Side-chain changes in a minibinder against a histidine biosynthesis protein

Target, a histidine biosynthesis protein from Gammaproteobacteria: MQIIPVIDLKDHHVVHAVKGNRAEYVPVRSSLCKEPDIDRVIEAFLSLYDFKMFYIADLNAITACESVHQSFLLDVFRRYPDRQFWVDSGNHAVQRYFQGFANYLPVIGSESLIDDDVEHIERLSEDFVLSLDYSANGRLGSSLIFDNPKLWPNAIIIMTLAQVGSELGPDFAKLDYYCREFPEKRIIAAGGIRHKQDLVELQKIGVNDVLIASALHSGALSENDIKQIANNEFE

Starting binder, 82 residues: GITEEELRRRAKEIIREVIEEFRSEGLLSDSELDEFEELALEEARKGLDEGEYDSEDKMEQALRAFIWRLYRVKLIEKYGSF

Folding the sequences together gives this model.
């Protein structure tokens, strides 16, 4: 199973918080990196395991603020040419690309799409990652992208944005549905991952890729857990 | 159809409805949600002035998506991502 660490980026710094109203302070014992510098955070992740891929949420771009990270992220891609970066820039990815980098793909989330945007997705072909986003109340964004799998690239994130104070774990039923209905697609789980057992159950469903933030920062996944999962050693 | 004045009134109603949905979840303060309402009203005003909305449905989708992204990012900042 491939574990993909999540990095939230705002104003050139990594945002690091603990879930819920209980997220008043990052605990010292769970602090993977004490400095908000992205290179320090990447190196701290690499000290846990040789992660091949990272997911970056550009929080400035997602809120439709002018992105201040274009040259900053280009420099990150250059410093880590042997790592793949998936970058969520909100709807900016439909309008702007980072060009000329083999180790970058834009993430386009359904939450950033209206019906008119979906008509332009076909020109991106396989040059992006699609995120199908769900809140507690269901599908986020245009239903047209959900209802038209012919528009999907090979890599599909099923992002379940759990409510704060809900500790229900991954949405196994939804992930099972996507793996069964689209066996040719690379289905990536995101949201609700608590511990190693969740990852074991996801692999049984056919999920081989996961986005993780809080369980890596908190230490709920130990170095040994990460090594066992990443090396497919749970049998 | 719908007049420009009716669209502007409808934009305010849509924004209020979306903000009240998020308020009912109890995750953000009234002050935080009031800020989102102000940002959404300004976004709606710009889109209407520029003629970006050719239907009420397109306007509602755009405003919901805008407010949702503000809400999601604020939740990440306060509570962390997955």
């Amino acid at each position: 199973m491939q574990i993909i660490p999540v990095i939230d980026l705002k104003d050139h710094h990594v945002v690091h918080a603990v879930k819920g109203n209980r997220a008043e302070y990052v605990p010292v014992r769970s602090s993977l990196c004490k400095e908000p510098d992205i290179d320090r955070v990447i190196e701290a992740f690499l000290s846990l395991y040789d992660f091949k891929m990272f997911y970056i949420a550009d929080l400035n771009a997602i809120t439709a603020c002018e992105s201040v990270h274009q040259s900053f992220l280009l420099d990150v891609f250059r410093r880590y040419p042997d790592r793949q970066f998936w970058v969520d820039s909100g709807n900016h990815a439909v309008q702007r690309y980072f060009q000329g980098f083999a180790n970058y793909l834009p993430v386009i989330g359904s939450e950033s799409l209206i019906d008119d945007d979906v008509e332009h997705i076909e020109r991106l072909s396989e040059d992006f990652v699609l995120s199908l986003d769900y809140s507690a109340n269901g599908r986020l964004g245009s239903s047209l992208i959900f209802d038209n799998p012919k528009l999907w690239p090979n890599a599909i994130i099923i992002m379940t944005l759990a409510q704060v104070g809900s500790e229900l774990g991954p949405d196994f039923a939804k992930l099972d549905y996507y793996c069964r209905e689209f066996p040719e697609k690379r289905i990536i789980a995101a949201g609700g991952i608590r511990h190693k057992q969740d990852l074991v159950e996801l692999q049984k469903i056919g999920v081989n890729d996961v986005l993780i933030a809080s369980a890596l920062h908190s230490g709920a996944l130990s170095e040994n857990d990460i090594k066992q999962i990443a090396n497919n050693e749970f049998e | 159809g719908i007049t420009e004045e009716e669209l502007r009134r409808r934009a305010k109603e849509i924004i209020r409805e979306v903000i009240e949905e998020f308020r009912s979840e109890g995750l953000l303060s009234d002050s935080e949600l009031d800020e989102f309402e102000e940002l959404a009203l300004e976004e709606a005003r710009k889109g209407l002035d520029e003629g970006e909305y050719d239907s009420e449905d397109k306007m509602e989708q755009a405003l919901r998506a805008f407010i949702w992204r503000l809400y999601r990012v604020k939740l990440i900042e306060k509570y962390g991502s997955f």

The site on the target mixes hydrophobic patches with acidic residues, and the starting binder meets it mainly with its third helix. Early in that helix, Lys58 and Gln61 lie against the target's Ile114 to Asp116 stretch. In the middle, Trp68 touches target Glu111, Leu140 and Leu161, Arg69 hydrogen bonds to the backbone of target Ile62, and Arg72 forms salt bridges with target Asp88 and Glu111. Further along, Val73 and Ile76 cover target Leu59, and the C-terminal Phe82 sits among target Val6, Met159, Leu161 and Ala190.

All structures and outcomes here are computed predictions, with no experiment to confirm them. Each step starts from the best design so far and is compared with it.

Step 1 combines p.Leu27Glu and p.Val73Phe, which are predicted to compromise affinity for the target. Binder position 27, in a loop, makes no lasting contact with either side chain. Val73 rests on target Leu59, Ile62 and Thr63, whereas Phe73 keeps only Thr63. The binder shifts, and its Arg69 loses the hydrogen bond to target Ile62. The ring may be too bulky here, though the loop change could also contribute. Neither is kept.

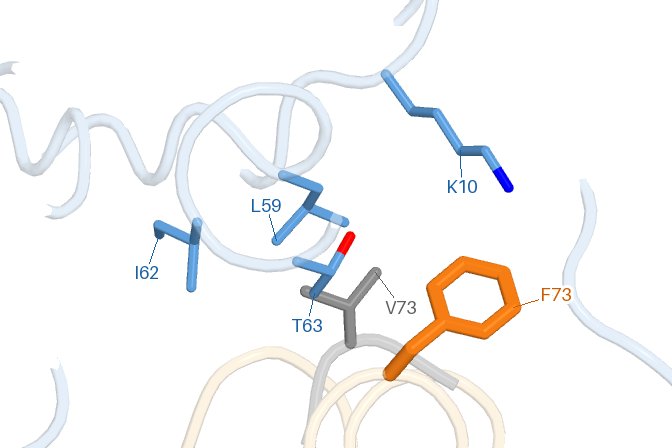
Close-up of p.Val73Phe, with the old side chain in gray, the new one in orange and target Lys10, Leu59, Ile62 and Thr63 in blue. Throughout, dashed lines are the polar contacts of just the one model drawn; some don't hold up in repeat predictions, and the text doesn't count them.

In step 2, the p.Trp68Phe variant is predicted to bind more tightly than the best design so far. The smaller ring gives up a hydrogen bond to target Glu111 and contact with Leu161, but still lies against Glu111 and Leu140 and now reaches Gly141. The binder's first helix also gains contacts: Phe22 meets target Leu140, while Glu21 and Ser24 hydrogen bond to target Asn137. A slimmer aromatic may let that helix settle closer. Phe68 is carried forward.

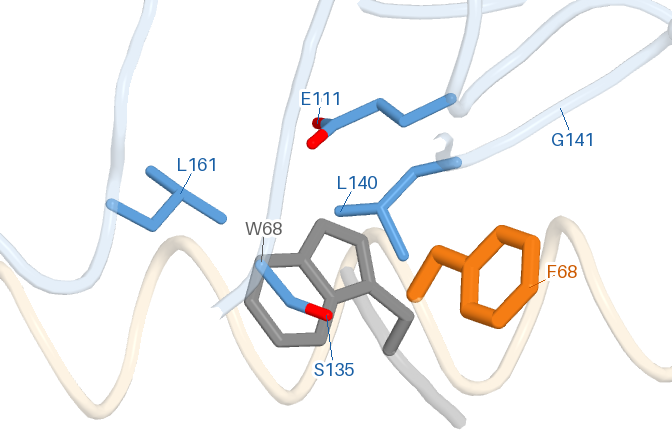
The p.Trp68Phe change beside target Glu111, Leu140, Gly141 and Leu161.

If the binder is given p.Arg69His, as in step 3, it is expected to bind the target far worse. Histidine retains the backbone hydrogen bond and packing with target Ile62 and even adds a hydrogen bond to Ser112, so its own contacts do not explain the drop. Elsewhere, binder Phe22, Glu25 and Ala65 lose packing. Arginine's reach and positive charge may suit this acidic neighborhood better than a short, mostly neutral ring. Arg69 stays.

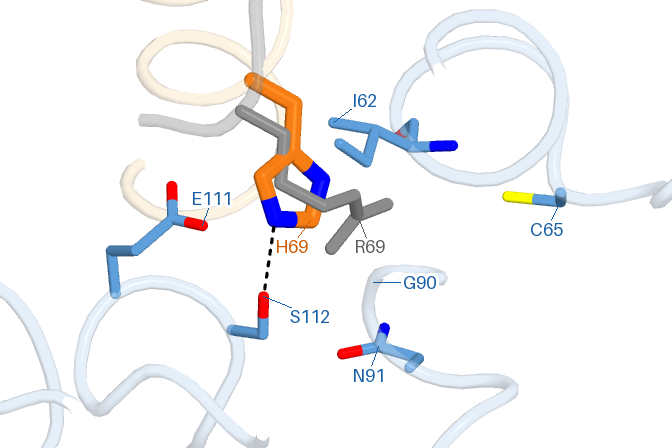
The p.Arg69His change beside target Ile62, Glu111 and Ser112.

The p.Glu25Asp change of step 4 lowers predicted affinity. From the first helix, Glu25 lies along the target's Ser135, Ala136 and Asn137 loop, hydrogen bonding to both side chains and backbone. Aspartate holds only a hydrogen bond to Asn137, and binder Ser24 lets go of that residue. Since the charge is unchanged, the likely cause is a side chain one methylene too short. Glu25 is retained.

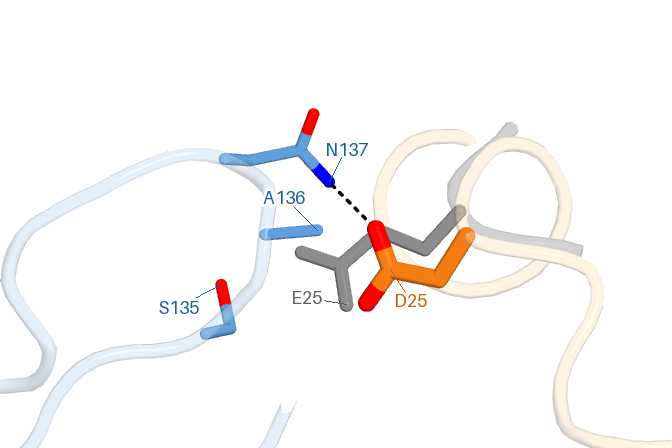
The p.Glu25Asp change with target Ser135, Ala136 and Asn137.

In step 5, the p.Phe82Val variant is modelled to bind about as tightly as the best design so far. Phe82 now contacts target Val6, Met159, Val164, Ala190, Gly191 and Leu211, and valine reaches all of these except Val164. This hydrophobic pocket apparently accepts a small branched side chain in place of a ring. With no clear gain, the design keeps Phe82.

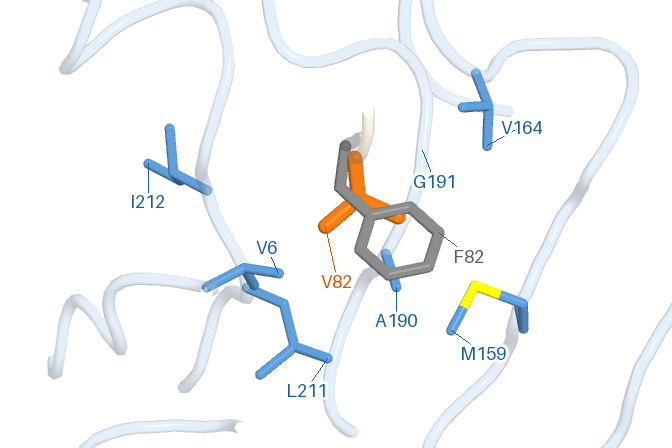
The p.Phe82Val change among target Val6, Met159, Val164, Ala190 and Leu211.

Given p.Tyr71Met in step 6, the binder is expected to bind the target worse. Tyr71, on the third helix, only grazes target Ser135 and Leu161, and methionine makes no persistent contact. Binder Phe22, Ser24 and Glu25 also lose contacts with target Leu140, Asn137 and Ser135, respectively. This suggests that the tyrosine helps position the first helix. The change is dropped.

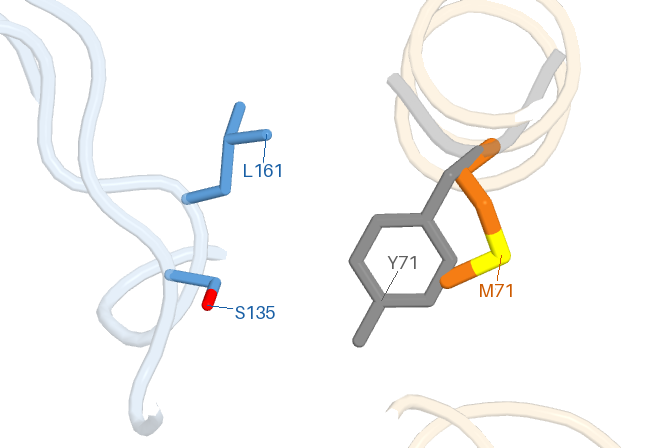
The p.Tyr71Met change near target Ser135 and Leu161.

Step 7 tries p.Tyr71Ile, which is computed to weaken affinity. Isoleucine also stays clear of the target, and the same first-helix contacts disappear, although binder Phe22 picks up target Ser135. Neither a flexible nor a branched aliphatic side chain replaces tyrosine, which points to a supporting role for its ring or hydroxyl. Tyr71 remains.

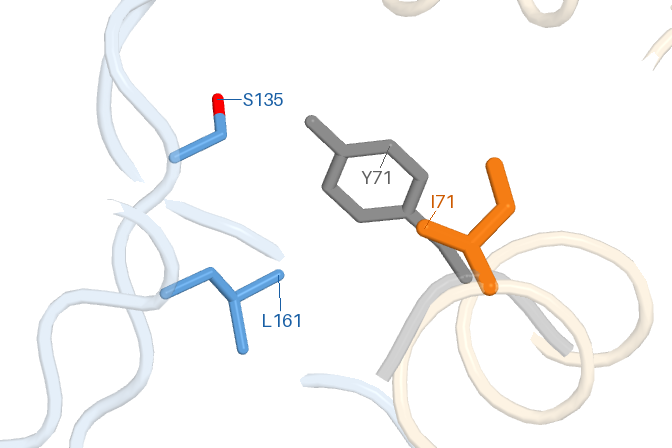
The p.Tyr71Ile change near target Ser135 and Leu161.

In step 8, the variant with p.Tyr79Glu and p.Phe82Trp is predicted to bind much less tightly than the best design so far. Glu79, at the end of the third helix, keeps the tyrosine's contact with target Gly165 and adds Val164. Trp82 loses the packing in the hydrophobic pocket and hydrogen bonds to target Asp8 instead, while binder Ser81 loses its backbone hydrogen bond to target Ser214. Tryptophan may be too large for the pocket, but the two effects cannot be separated. Both changes are discarded.

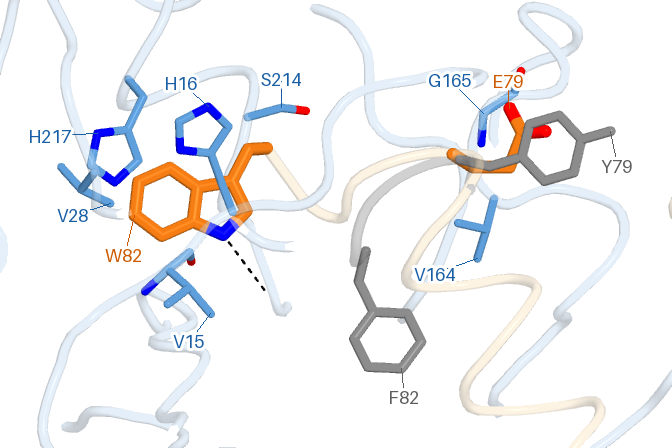
The p.Tyr79Glu and p.Phe82Trp changes, with the old binder overlaid on the new pose, near target Val15, Val164, Gly165 and Ser214.

If the binder receives p.Leu7Phe and p.Tyr79Phe, as in step 9, it is expected to bind about the same. Position 7, in the first helix, is out of contact before and after. Without its hydroxyl, residue 79 trades packing against target Gly165 for glancing contact with Ala17, Val164 and Gly165. The hydroxyl seems to matter little, and neither change is adopted.

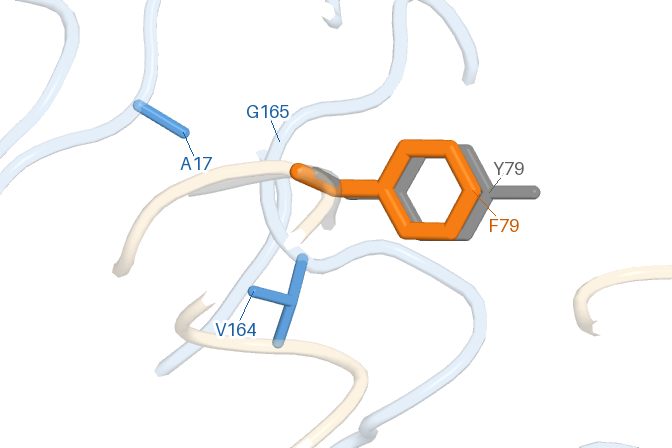
The p.Tyr79Phe change beside target Ala17, Val164 and Gly165.

Step 10 pairs p.Leu70Met with p.Arg72Trp, and predicted affinity falls sharply. Met70 only brushes target Thr63, where leucine packs against it. Trp72 keeps contact with target Leu161 but forfeits arginine's salt bridges to Asp88 and Glu111, its hydrogen bond to Tyr55 and its packing with Glu111 and Met159. Leaving those acids without a positive partner is a plausible cause, although position 70 may share the blame. Neither change is kept.

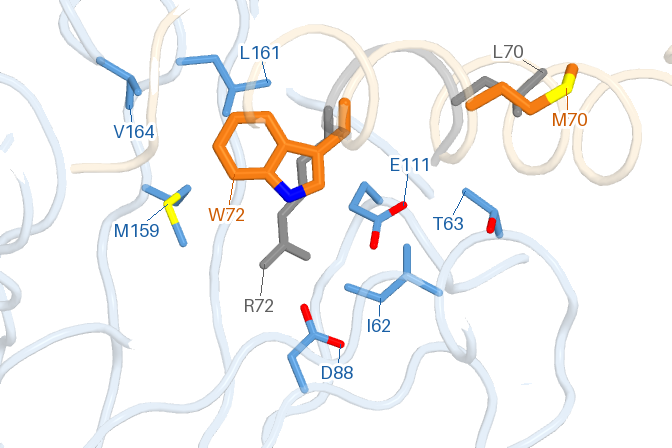
The p.Leu70Met and p.Arg72Trp changes with target Thr63, Asp88, Glu111 and Leu161.

In step 11, the p.Phe82Gly variant is modelled to bind less tightly than the best design so far. With no side chain, residue 82 merely skims target residues such as Val164, Gly191 and Leu211, and no longer reaches Val6 or Met159. Binder Ser81 also loses its backbone hydrogen bond to target Ser214. Taken with the valine result, this suggests that the pocket needs some nonpolar bulk. Phe82 stays.

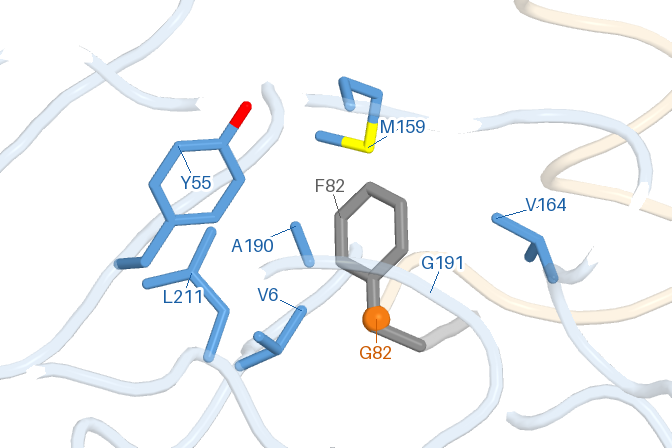
The p.Phe82Gly change among target Val6, Met159, Val164, Gly191 and Leu211.

With p.Arg69Leu in step 12, the binder is expected to bind far worse. Leucine lies against target Ile62 and Glu111, but its side chain cannot hydrogen bond to the Ile62 backbone. Binder Leu70 comes off target Thr63, and binder Val73 off target Leu59 and Ile62. Histidine keeps the hydrogen bond and also fares badly, so arginine's length or charge probably matters beyond that bond. Arg69 is retained.

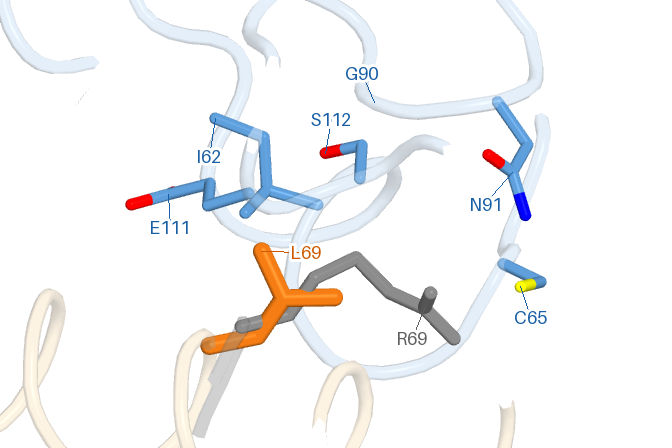
The p.Arg69Leu change beside target Ile62, Glu111 and Ser112.

Step 13 makes p.Glu32Lys and p.Phe68Trp, which severely compromise computed affinity. Position 32, on the second helix, has no stable contact either way. The restored tryptophan touches target Ser135 and Leu140, losing phenylalanine's contacts with Glu111 and Gly141, and the first-helix contacts gained in step 2 vanish. That agrees with the earlier preference for phenylalanine, though the charge reversal may add to the loss. Both changes are dropped.

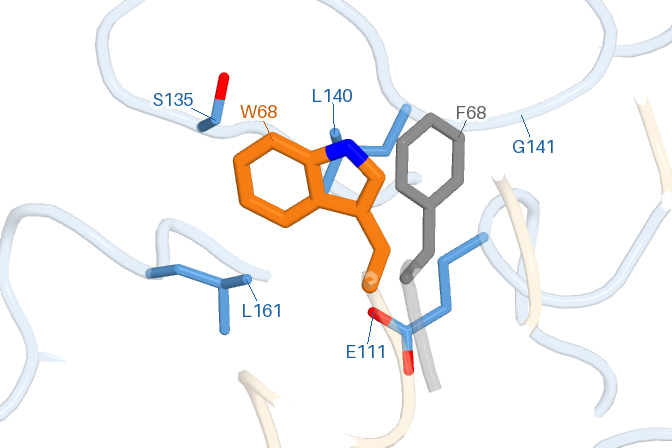
The p.Phe68Trp change beside target Glu111, Ser135, Leu140 and Gly141.

In step 14, the variant with p.Leu75Phe and p.Ile76Phe is predicted to bind far less tightly than the best design so far. Phe75 keeps leucine's contact with target Leu161 and adds Val164. Phe76 leaves target Asp8 and Leu59 for Met159, Leu161 and Val164, while binder Phe82 loses target Val164 and Gly191. The added rings may crowd the space beside the binder's C-terminus. Neither is carried forward.

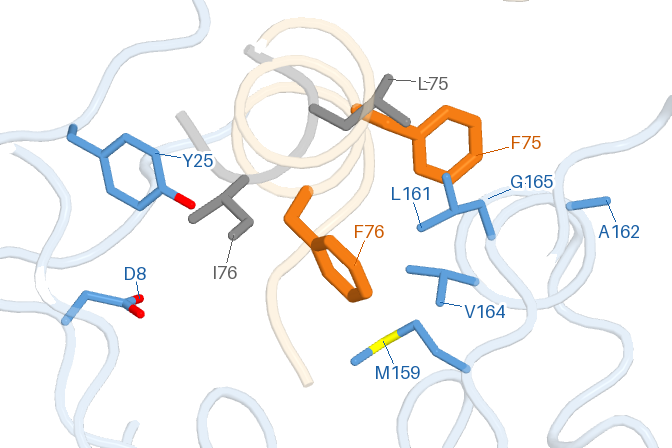
The p.Leu75Phe and p.Ile76Phe changes with target Asp8, Met159, Leu161 and Val164.

If the binder is given p.Val73Leu and p.Ile76Val, as in step 15, it is expected to bind much worse. Leu73 holds target Thr63 but loses Leu59 and Ile62, and the shorter Val76 only grazes Asp8, Ala17 and Leu59 on the target. Both swaps are conservative, yet together they loosen the packing over Leu59. Shape appears to count here as well as hydrophobicity. Val73 and Ile76 remain.

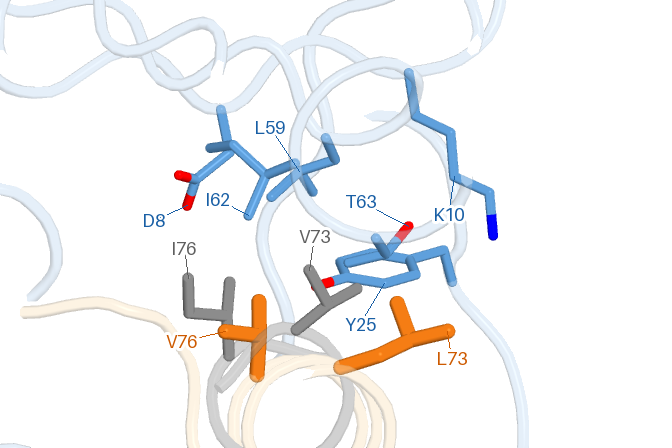
The p.Val73Leu and p.Ile76Val changes with target Asp8, Leu59, Ile62 and Thr63.

Step 16 introduces p.Ala62Met and p.Glu77Leu, which are predicted to boost affinity. Binder Ala62 hardly reaches target Ile114, whereas methionine rests against it. Further along the third helix, Leu77 exchanges glutamate's salt bridge with target Lys10 for packing against Lys10 and Leu59. Binder Phe68 loses target Gly141. The added nonpolar contact may outweigh the lost charge pair, although neither change can be credited alone. Both are carried forward.

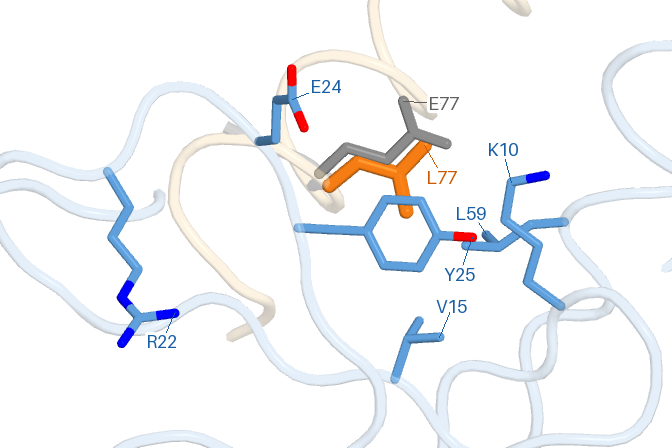
The p.Glu77Leu change near target Lys10, Val15, Tyr25 and Leu59.

In step 17, the variant with p.Phe22Leu and p.Arg72Ile is modelled to bind far less tightly than the best design so far. Leu22 loses the ring's contact with target Leu140, and binder Glu21 and Glu25 loosen their hold on the target's Ser135 to Asn137 loop. Ile72 still touches target Glu111 and Leu161 but cannot form the salt bridges to Asp88 and Glu111. As in step 10, the missing charge is a likely cause, though it is again not tested alone. Neither change is kept.

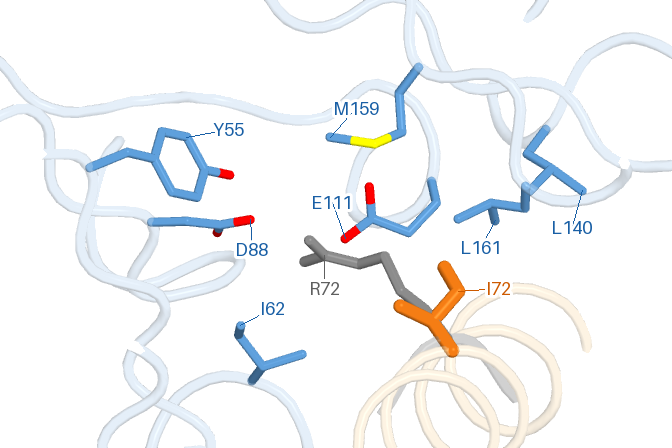
The p.Arg72Ile change with target Tyr55, Asp88, Glu111 and Leu161.

The best design overall comes from step 16 and carries p.Ala62Met, p.Trp68Phe and p.Glu77Leu. It is predicted to bind better than the starting binder, and its interface is modelled with confidence.

Final binder: GITEEELRRRAKEIIREVIEEFRSEGLLSDSELDEFEELALEEARKGLDEGEYDSEDKMEQMLRAFIFRLYRVKLILKYGSF

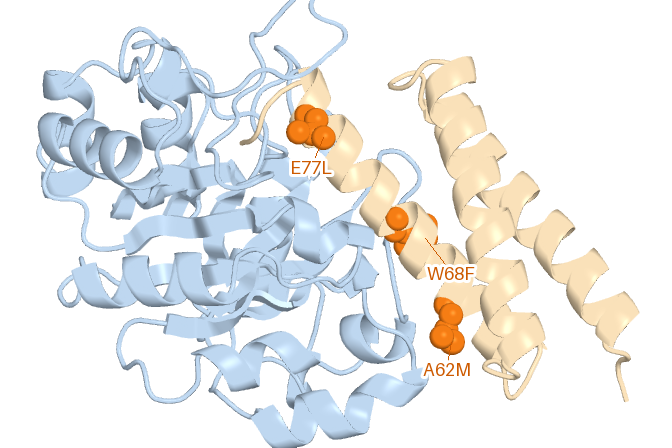
The whole final complex, with the target in pale blue, the binder in pale orange and the side chains that differ from the start as orange spheres.

Against this target, the predictions favor a third helix with arginine at positions 69 and 72, the first reaching the backbone of target Ile62 and the second pairing with target Asp88 and Glu111. Around them they favor closely fitted hydrophobic side chains: phenylalanine over tryptophan at 68, Val73 and Ile76 on the target's Leu59 patch, and Leu75 on target Leu161. Met62 and Leu77, favored as a pair, extend the packing onto target Ile114, Lys10 and Leu59. Binder position 82 needs a nonpolar side chain for the pocket at target Val6 and Met159, where phenylalanine and valine do about equally well. On the first helix, the preference is for the full reach of Glu25 toward the target's Ser135 to Asn137 loop, alongside Phe22 on target Leu140, with binder Tyr71 apparently supporting both.

The predictions argue against replacing either arginine, shortening Glu25, making position 71 aliphatic or removing the side chain at 82. They also disfavor larger side chains at 73, 75 and 76 and tryptophan at 82, although that evidence, like the evidence for Arg72, comes only from paired changes.